Tuning a minibinder against a Butyricimonas S24 family peptidase

The starting design is a 78-residue minibinder with four helices, modelled against an S24 family peptidase from Butyricimonas. Its first and third helices lie on a largely hydrophobic patch near the target's N-terminus, while its fourth rests against loops, strands and a short helix from later in the chain. Every structure here is a prediction, and every verdict on binding is computed, with nothing measured.

Target sequence: MTFPQFNESWLLTGEGKMLKDDPEIPHMEALSIGIPHIEFIEAYCGPGQGFDVAVMRKECPMYNIPGMEGADFTIKAKGRSMINREYPDRSVKEGDYIGCVKCRSGVIRFGEVYALATSEGIMVKIVQESDREGYVLLESFNKEEGFKPFHYPIVDIHDMALVVAVASINRWA

Starting binder: PSERERRRERESAREIMRLIIEMAGDPNISKKERERKMRRIAKLSKYISPGIKQRLLAIAEYLGNFEVIYLLQKAFNQ

Co-folded model of the target and the binder:
């Protein structure tokens, strides 16, 4: 497993750059090849892995999806838990492409929808505060079909990504 | 700050960075091993400045492991 070389001088003093070999990412080249797509059931490249975009580019297909500009990756939605009948413009149905931006801080925007990388796979849920220390409360949009909220230990969440867009293809023919 | 204190700070920062990288990069890390590394980080954190803590958090954020980011924030705020 390989990680970027971090600049110790920067760590100690704040001067210079975080990475010794910090290549500027060519923005136009990234757009030309698309962004990684993760099948929801097949989740990711290993147990305990977060959303490592470099690994995704190696292991996942790359798609260009209009409207997903700025997203780091997409996930294919599975199941009915995020169907939102009250507000159909904020709904996720089976087969939708879910555009995600990798969280770069530990700050949770409670009430927002996140993709959660866990040892049990990727979940897409509304993340709320829990009254239990060390937990979040995970909610689904789809209350009508009995998808109830549940408390989930934060230490079992390996990574989070904010859901920023959903693209649906509704075939009529 | 003495030469000894600066050396201890450098060594502590380096060790914490190593532990962060090890936790973020180990897909099979056990909960017990993670807790052991976090206890070591908490002990060493008293020897490093707030600026170094901020930059260690930035490293964890770059690595993109929410669990590690969350645990570090708790350890550094004690």
């Amino acid at each position: 497993m390989t990680f970027p070389q971090f600049n110790e001088s920067w760590l100690l003093t704040g001067e210079g750059k975080m990475l010794k070999d910090d290549p500027e990412i060519p923005h136009m080249e990234a757009l030309s090849i698309g962004i990684p797509h993760i099948e929801f059931i097949e989740a990711y490249c290993g147990p305990g892995q977060g959303f490592d975009v470099a690994v995704m580019r190696k292991e996942c297909p790359m798609y260009n999806i209009p409207g997903m500009e700025g997203a780091d990756f997409t996930i294919k939605a599975k199941g009915r838990s995020m169907i939102n009948r009250e507000y159909p413009d904020r709904s996720v149905k089976e087969g939708d492409y879910i555009g995600c931006v990798k969280c770069r801080s530990g700050v949770i925007r409670f009430g927002e929808v996140y993709a959660l990388a866990t040892s049990e796979g990727i979940m897409v849920k509304i993340v709320q505060e829990s009254d239990r220390e060390g937990y979040v409360l995970l909610e689904s949009f789809n209350k009508e079909e009995g998808f109830k909220p549940f408390h989930y230990p934060i230490v079992d969440i390996h990574d989070m990504a904010l859901v920023v867009a959903v693209a649906s293809i509704n075939r009529w023919a | 700050p003495s030469e000894r204190e600066r050396r201890r700070e450098r060594e502590s920062a380096r060790e914490i960075m190593r532990l962060i990288i090890e936790m973020a990069g180990d897909p099979n890390i056990s909960k017990k091993e993670r807790e052991r590394k976090m206890r070591r980080i908490a002990k060493l954190s008293k020897y490093i400045s707030p600026g170094i803590k901020q930059r260690l958090l930035a490293i964890a954020e770059y690595l993109g492991n929410f669990e590690v980011i969350y645990l570090l924030q708790k350890a550094f705020n004690q």

What do R34S and I59R do to the interaction? The binder's R34, in helix 2, hydrogen-bonds to the backbone of target V155, and I59, in helix 3, sits against target F6 and W10. The pair is predicted to loosen it drastically, leaving no reliable bound structure. Losing a hydrogen bond and pushing a charge among aromatic rings could each be responsible.

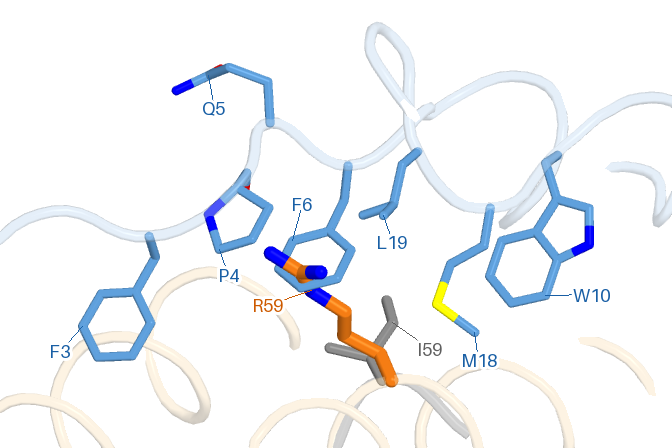
I59R laid onto the earlier pose near target F6 and W10, with the old side chain gray, the new one orange and target residues blue. Only one of the repeated predictions is pictured each time, with dashes for its possible hydrogen bonds; the text counts only contacts that most of the models share.

Do M23L and E67L reduce the binder's affinity? M23, in helix 1, has no consistent contact, while E67, in helix 4, touches target V155 and shares a backbone hydrogen bond with target I157. No, they raise the predicted affinity, and both are kept. L23 stays out of contact, but L67 nestles against target I154, V155 and H158. Leucine probably suits this greasy patch better than glutamate, though neither mutation is tested alone.

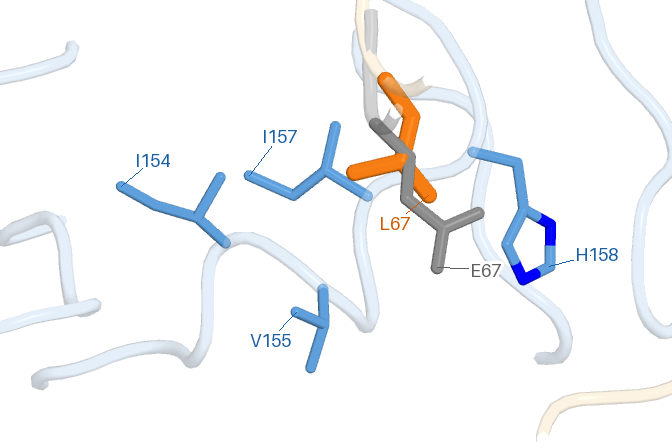
E67L beside target I154, V155, I157 and H158.

Is the R55F, F66Y and Y70W variant stronger or weaker than the best design so far? R55, in helix 3, hydrogen-bonds to the target backbone at W10, L11 and L12. In helix 4, F66 fits among target G106, I108, I154, D159 and M160, and Y70 leans on I154. The variant is predicted to be much weaker, with no dependable placement. Phenylalanine cannot replace arginine's hydrogen bonds, and the bigger rings may crowd the site.

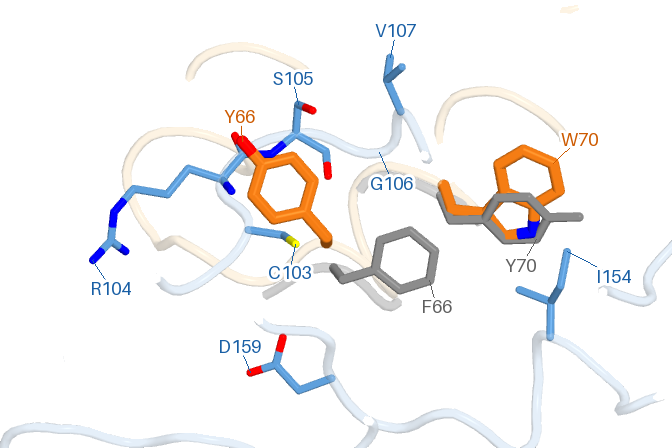
F66Y and Y70W laid onto the earlier pose near target G106, I154 and D159.

Is the binder improved by R14Y, L63G and F66L? R14, in helix 1, forms a salt bridge with target E8, L63 in helix 3 covers target F6, and F66 lies against target I108 and M160. It appears not: computed binding is far worse, and the binder's position becomes uncertain. The variant removes a charge pair and shrinks hydrophobic side chains, any of which might matter.

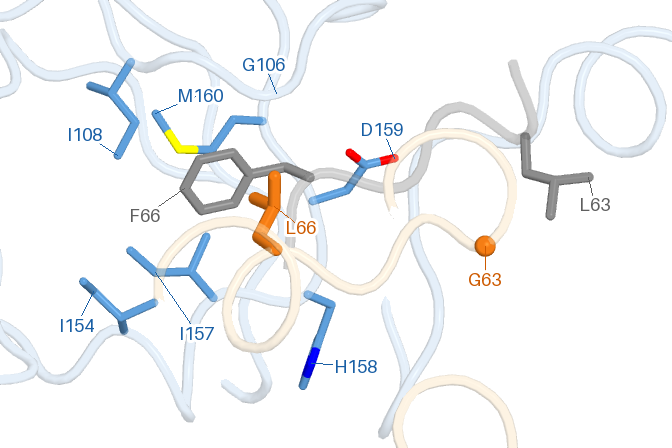
F66L and L63G, with target G106, I108, I154 and M160.

What does E61L do to the interaction? E61, in helix 3, only grazes target R104. The modelled interaction loosens. L61 brushes target R104 and S105, so it probably gives up a favorable charge near the arginine and gets little packing in return.

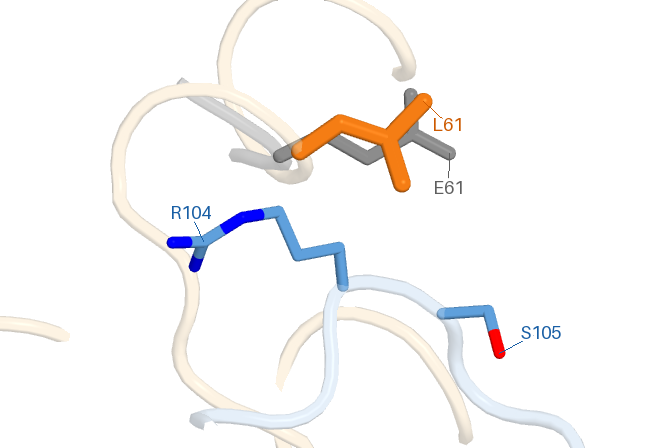
E61L beside target R104 and S105.

Does K43E reduce affinity? K43 sits in helix 2 without a lasting target contact. No, predicted affinity rises, and the mutation is carried forward. E43 has no lasting contact either, and binder M17 and I52 lose touch with target F6 and L11, respectively. The contacts do not explain this gain.

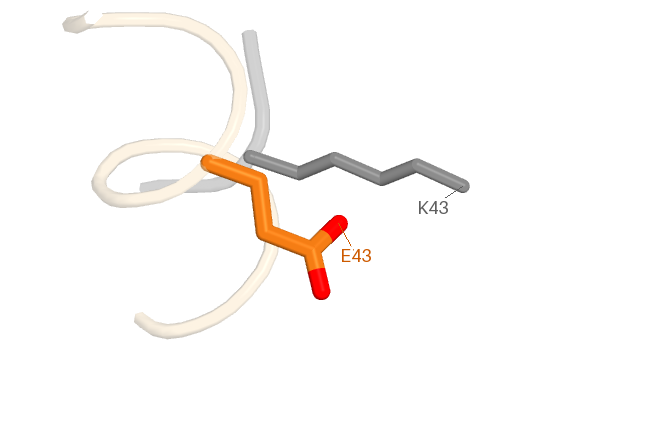
K43E, with no target residue close enough to draw.

Is the R34N variant a stronger or weaker binder? R34 reaches from helix 2 to the backbone of target V155. It is weaker, according to the prediction. N34 merely skims target Q49, and the salt bridge from binder K74 to target E133 disappears, although binder I52 regains target L11. Asparagine is probably too short to make arginine's hydrogen bond.

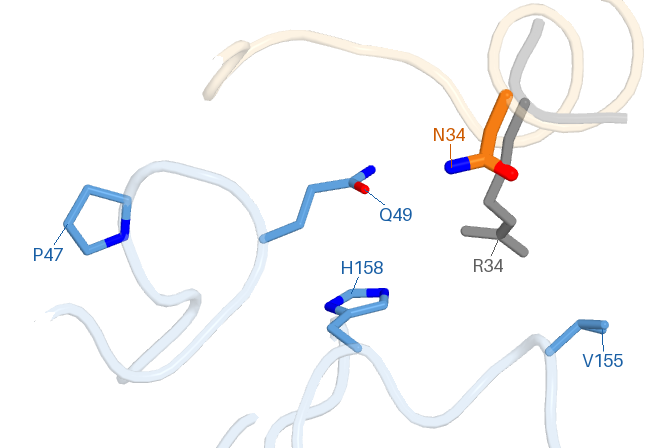
R34N with target P47, Q49, V155 and H158.

Is the binder improved by R18M and L67K? R18, in helix 1, rests on target F3, and L67 on target I154, V155 and H158. Apparently not: predicted binding falls sharply, and no trustworthy pose emerges. Putting a charge back at position 67 is a plausible cause, but R18M may contribute.

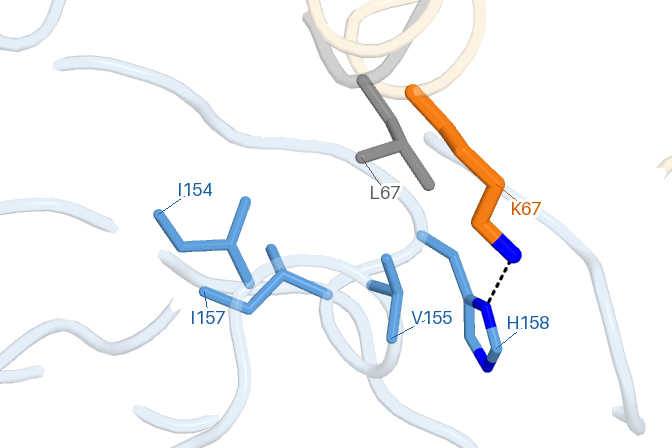
L67K near target I154, V155, I157 and H158.

What do M17V and K31N do to the interaction? M17, in helix 1, spans target F3 and L11, while K31, in helix 2, forms a salt bridge with target D156. They are expected to loosen it. V17 reaches only F3, and N31 hardly meets target V155 and D156. Binder R34 and N65 also lose their hydrogen bonds to the target backbone. Shorter reach and lost charge may both count.

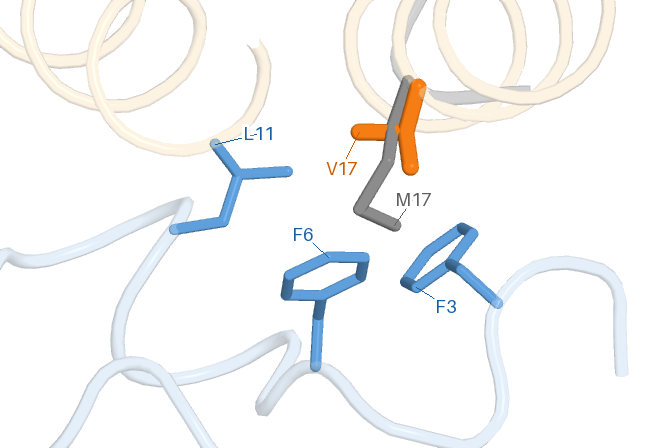
M17V beside target F3, F6 and L11.

Does G25T reduce affinity? G25, in helix 1, has no regular partner on the target. No, computed affinity goes up, and T25 stays. It makes no steady contact in this model, and the bridge from binder K74 to target E133 is lost, suggesting that pair is dispensable. Threonine might stiffen the binder, but the contacts offer no explanation.

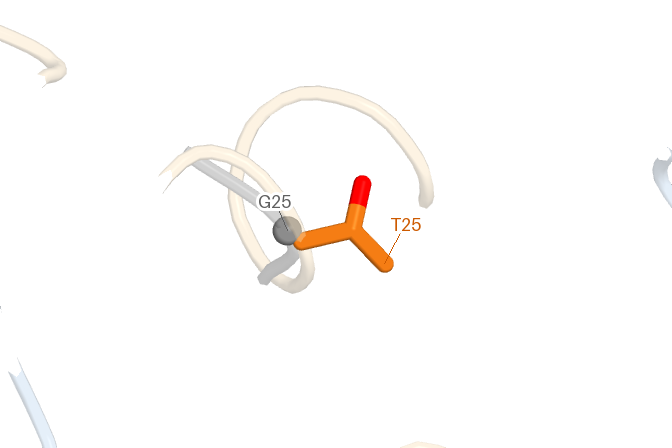
G25T, with no target residue near enough to show.

Is the R39K, I69L and Q73E variant stronger or weaker than the best design so far? R39, in helix 2, has no stable contact. In helix 4, I69 lies along target R104, S105 and G106, and Q73 just reaches G106. The variant is predicted to be weaker. K39 remains uninvolved and L69 keeps only S105, while E73 hydrogen-bonds to the G106 backbone and binder E61 gains a salt bridge to R104. The lost packing may outweigh these polar gains.

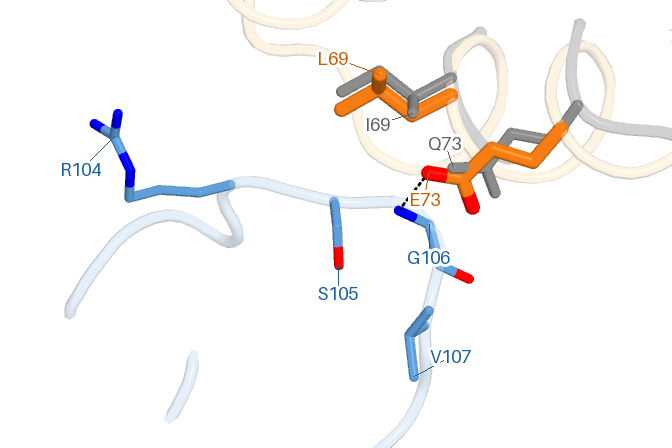
I69L and Q73E along target R104, S105, G106 and V107.

Is the binder improved by I29M, R39E and Q73K? Loop residue I29 grazes target G48, R39 has no steady partner, and Q73 grazes target G106. It appears so: predicted binding strengthens, and all three are kept. M29 lightly touches target P47 and G48, E39 remains free, and K73 hydrogen-bonds to the backbone of target S105, which binder I69 no longer touches. That bond may help, though its share cannot be separated.

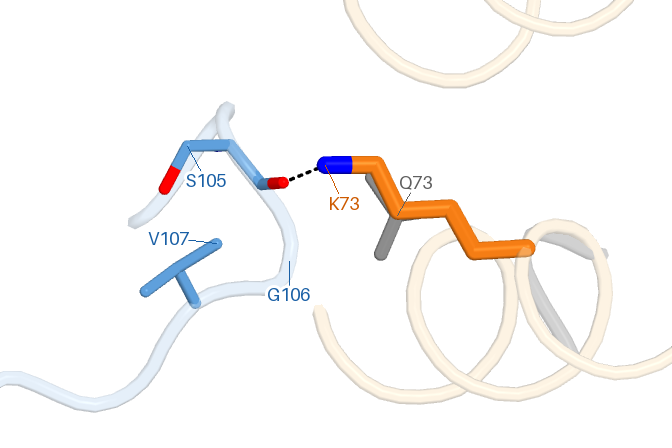
Q73K beside target S105, G106 and V107.

What does L63M do to the interaction? L63 sits against target P4 and F6. Nothing notable happens to modelled binding, so leucine stays. M63 keeps F6 but not P4, while binder P27 gains contact with target Q49 and binder L67 loses target I154. A similarly sized hydrophobic side chain seems an adequate substitute here.

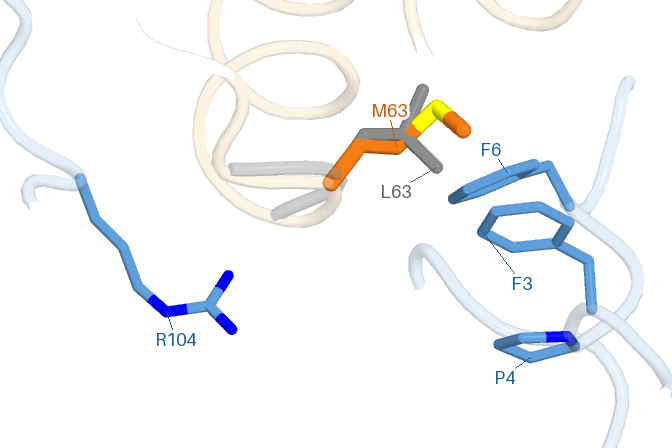
L63M with target F3, P4, F6 and R104.

Do R14Y, E61Y and L67F reduce affinity? R14 pairs with target E8, E61 has a backbone hydrogen bond with target R104, and L67 covers target I154, V155 and H158. Yes, predicted affinity drops steeply. Y14 lies on target E8 and L12 without a salt bridge, F67 has no steady contact, and Y61 skims different target residues, S32, I33 and N64. Backbone bonds to target G48 and R104 vanish too, suggesting that the mutations together shift the binder.

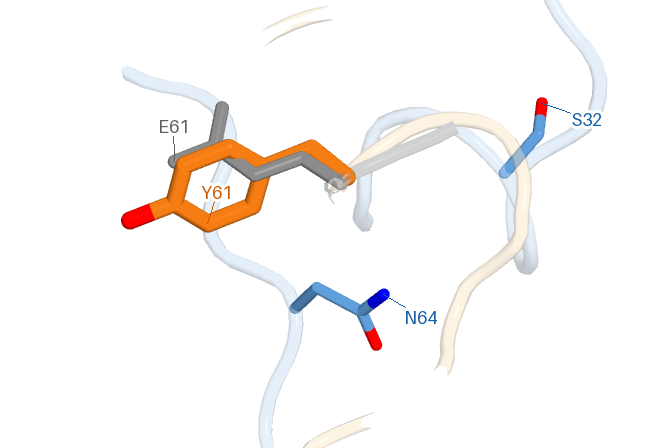
E61Y near target S32 and N64, with the old binder laid onto the new pose.

Is the R14W variant a stronger or weaker binder? Here only the arginine paired with target E8 changes. The prediction is weaker. W14 rests against target E8 and L12, but that packing apparently cannot make up for the salt bridge. This also fits the poor showing of both variants containing R14Y.

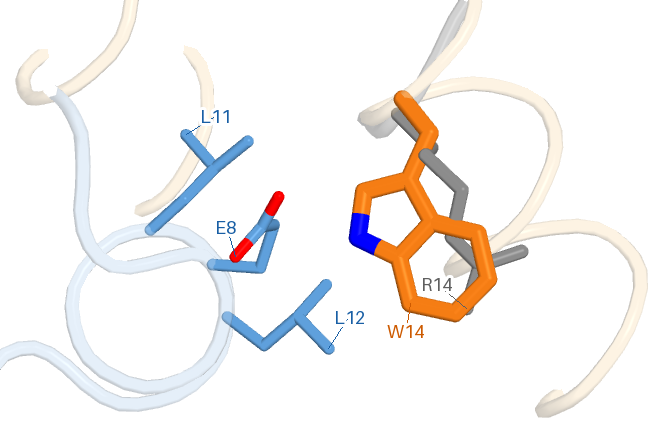
R14W beside target E8, L11 and L12.

Is the binder improved by R10L, K31R and I52A? R10, in helix 1, touches target L12, K31 pairs with target D156, and I52, in helix 3, covers target L11 and L12. It seems not, as computed binding worsens. L10 and R31 preserve the old contacts, whereas A52 scarcely reaches L11. Although binder A13 now meets L11, the lost bulk at position 52 is the likeliest cause, without being isolated.

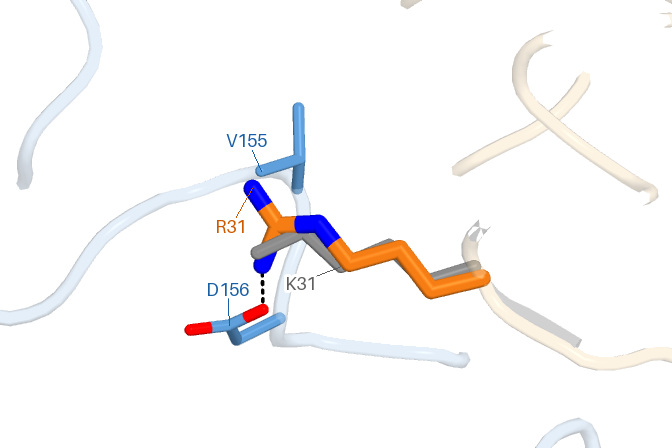
K31R beside target V155 and D156.

What does G64K do to the interaction? G64, in the loop between helices 3 and 4, makes a backbone hydrogen bond to target K102. The predicted interaction loosens greatly. K64 keeps that bond but presses its positive charge against target R104. Binder E61 and Y62 lose their backbone bonds with R104, and binder N65 its bond to target H158. Charge repulsion probably contributes, and the turn may also need glycine's flexibility.

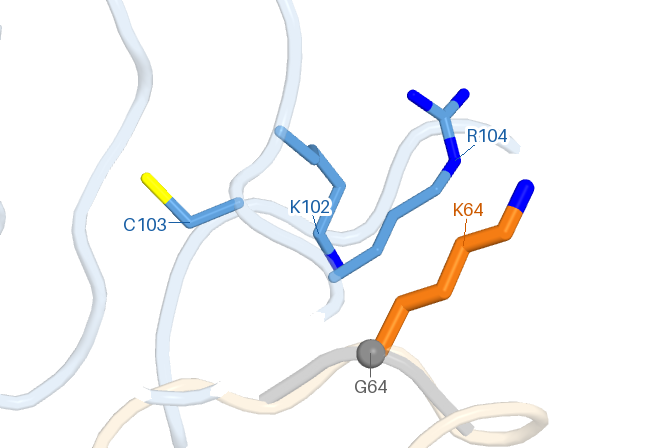
G64K beside target K102, C103 and R104.

The best design overall carries M23L, G25T, I29M, R39E, K43E, E67L and Q73K. It is predicted to bind far better than the start, with a confidently modelled interface in which T25 now touches target F3.

Final binder: PSERERRRERESAREIMRLIIELATDPNMSKKERERKMERIAELSKYISPGIKQRLLAIAEYLGNFLVIYLLKKAFNQ

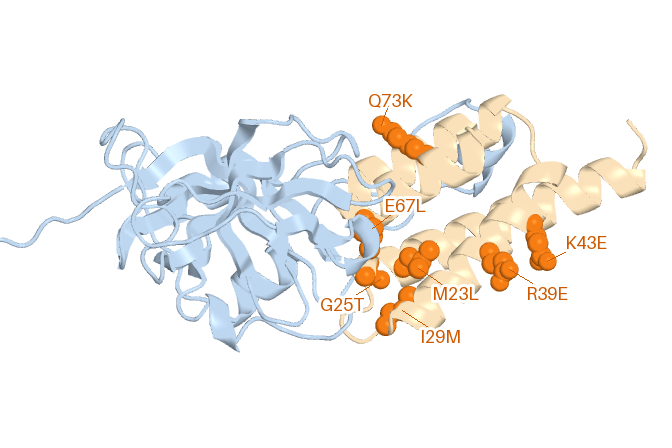
The final complex, with the target pale blue, the binder pale orange and side chains that differ from the start as orange spheres.

Against this target, the predictions favor hydrophobic side chains on two patches. Binder M17, I21, I52, L56, I59, Y62 and L63 cover the N-terminal patch around target F6, W10 and L11, with methionine tolerated at 63. Binder F66, L67, I69 and Y70 cover the patch around target G106, I108, I154 and V155, with leucine faring best of the residues tried at 67.

Around these patches, the models favor positive charges at binder positions 14 and 31, facing target E8 and D156, and long hydrogen-bond donors that reach the target backbone: R34, R55 and perhaps K73. Near target R104, they prefer glutamate at 61 and glycine at 64. Single mutations argue against tryptophan at 14, asparagine at 34, leucine at 61 and especially lysine at 64. Combined mutations suggest, less firmly, avoiding smaller or charged side chains within the hydrophobic patches.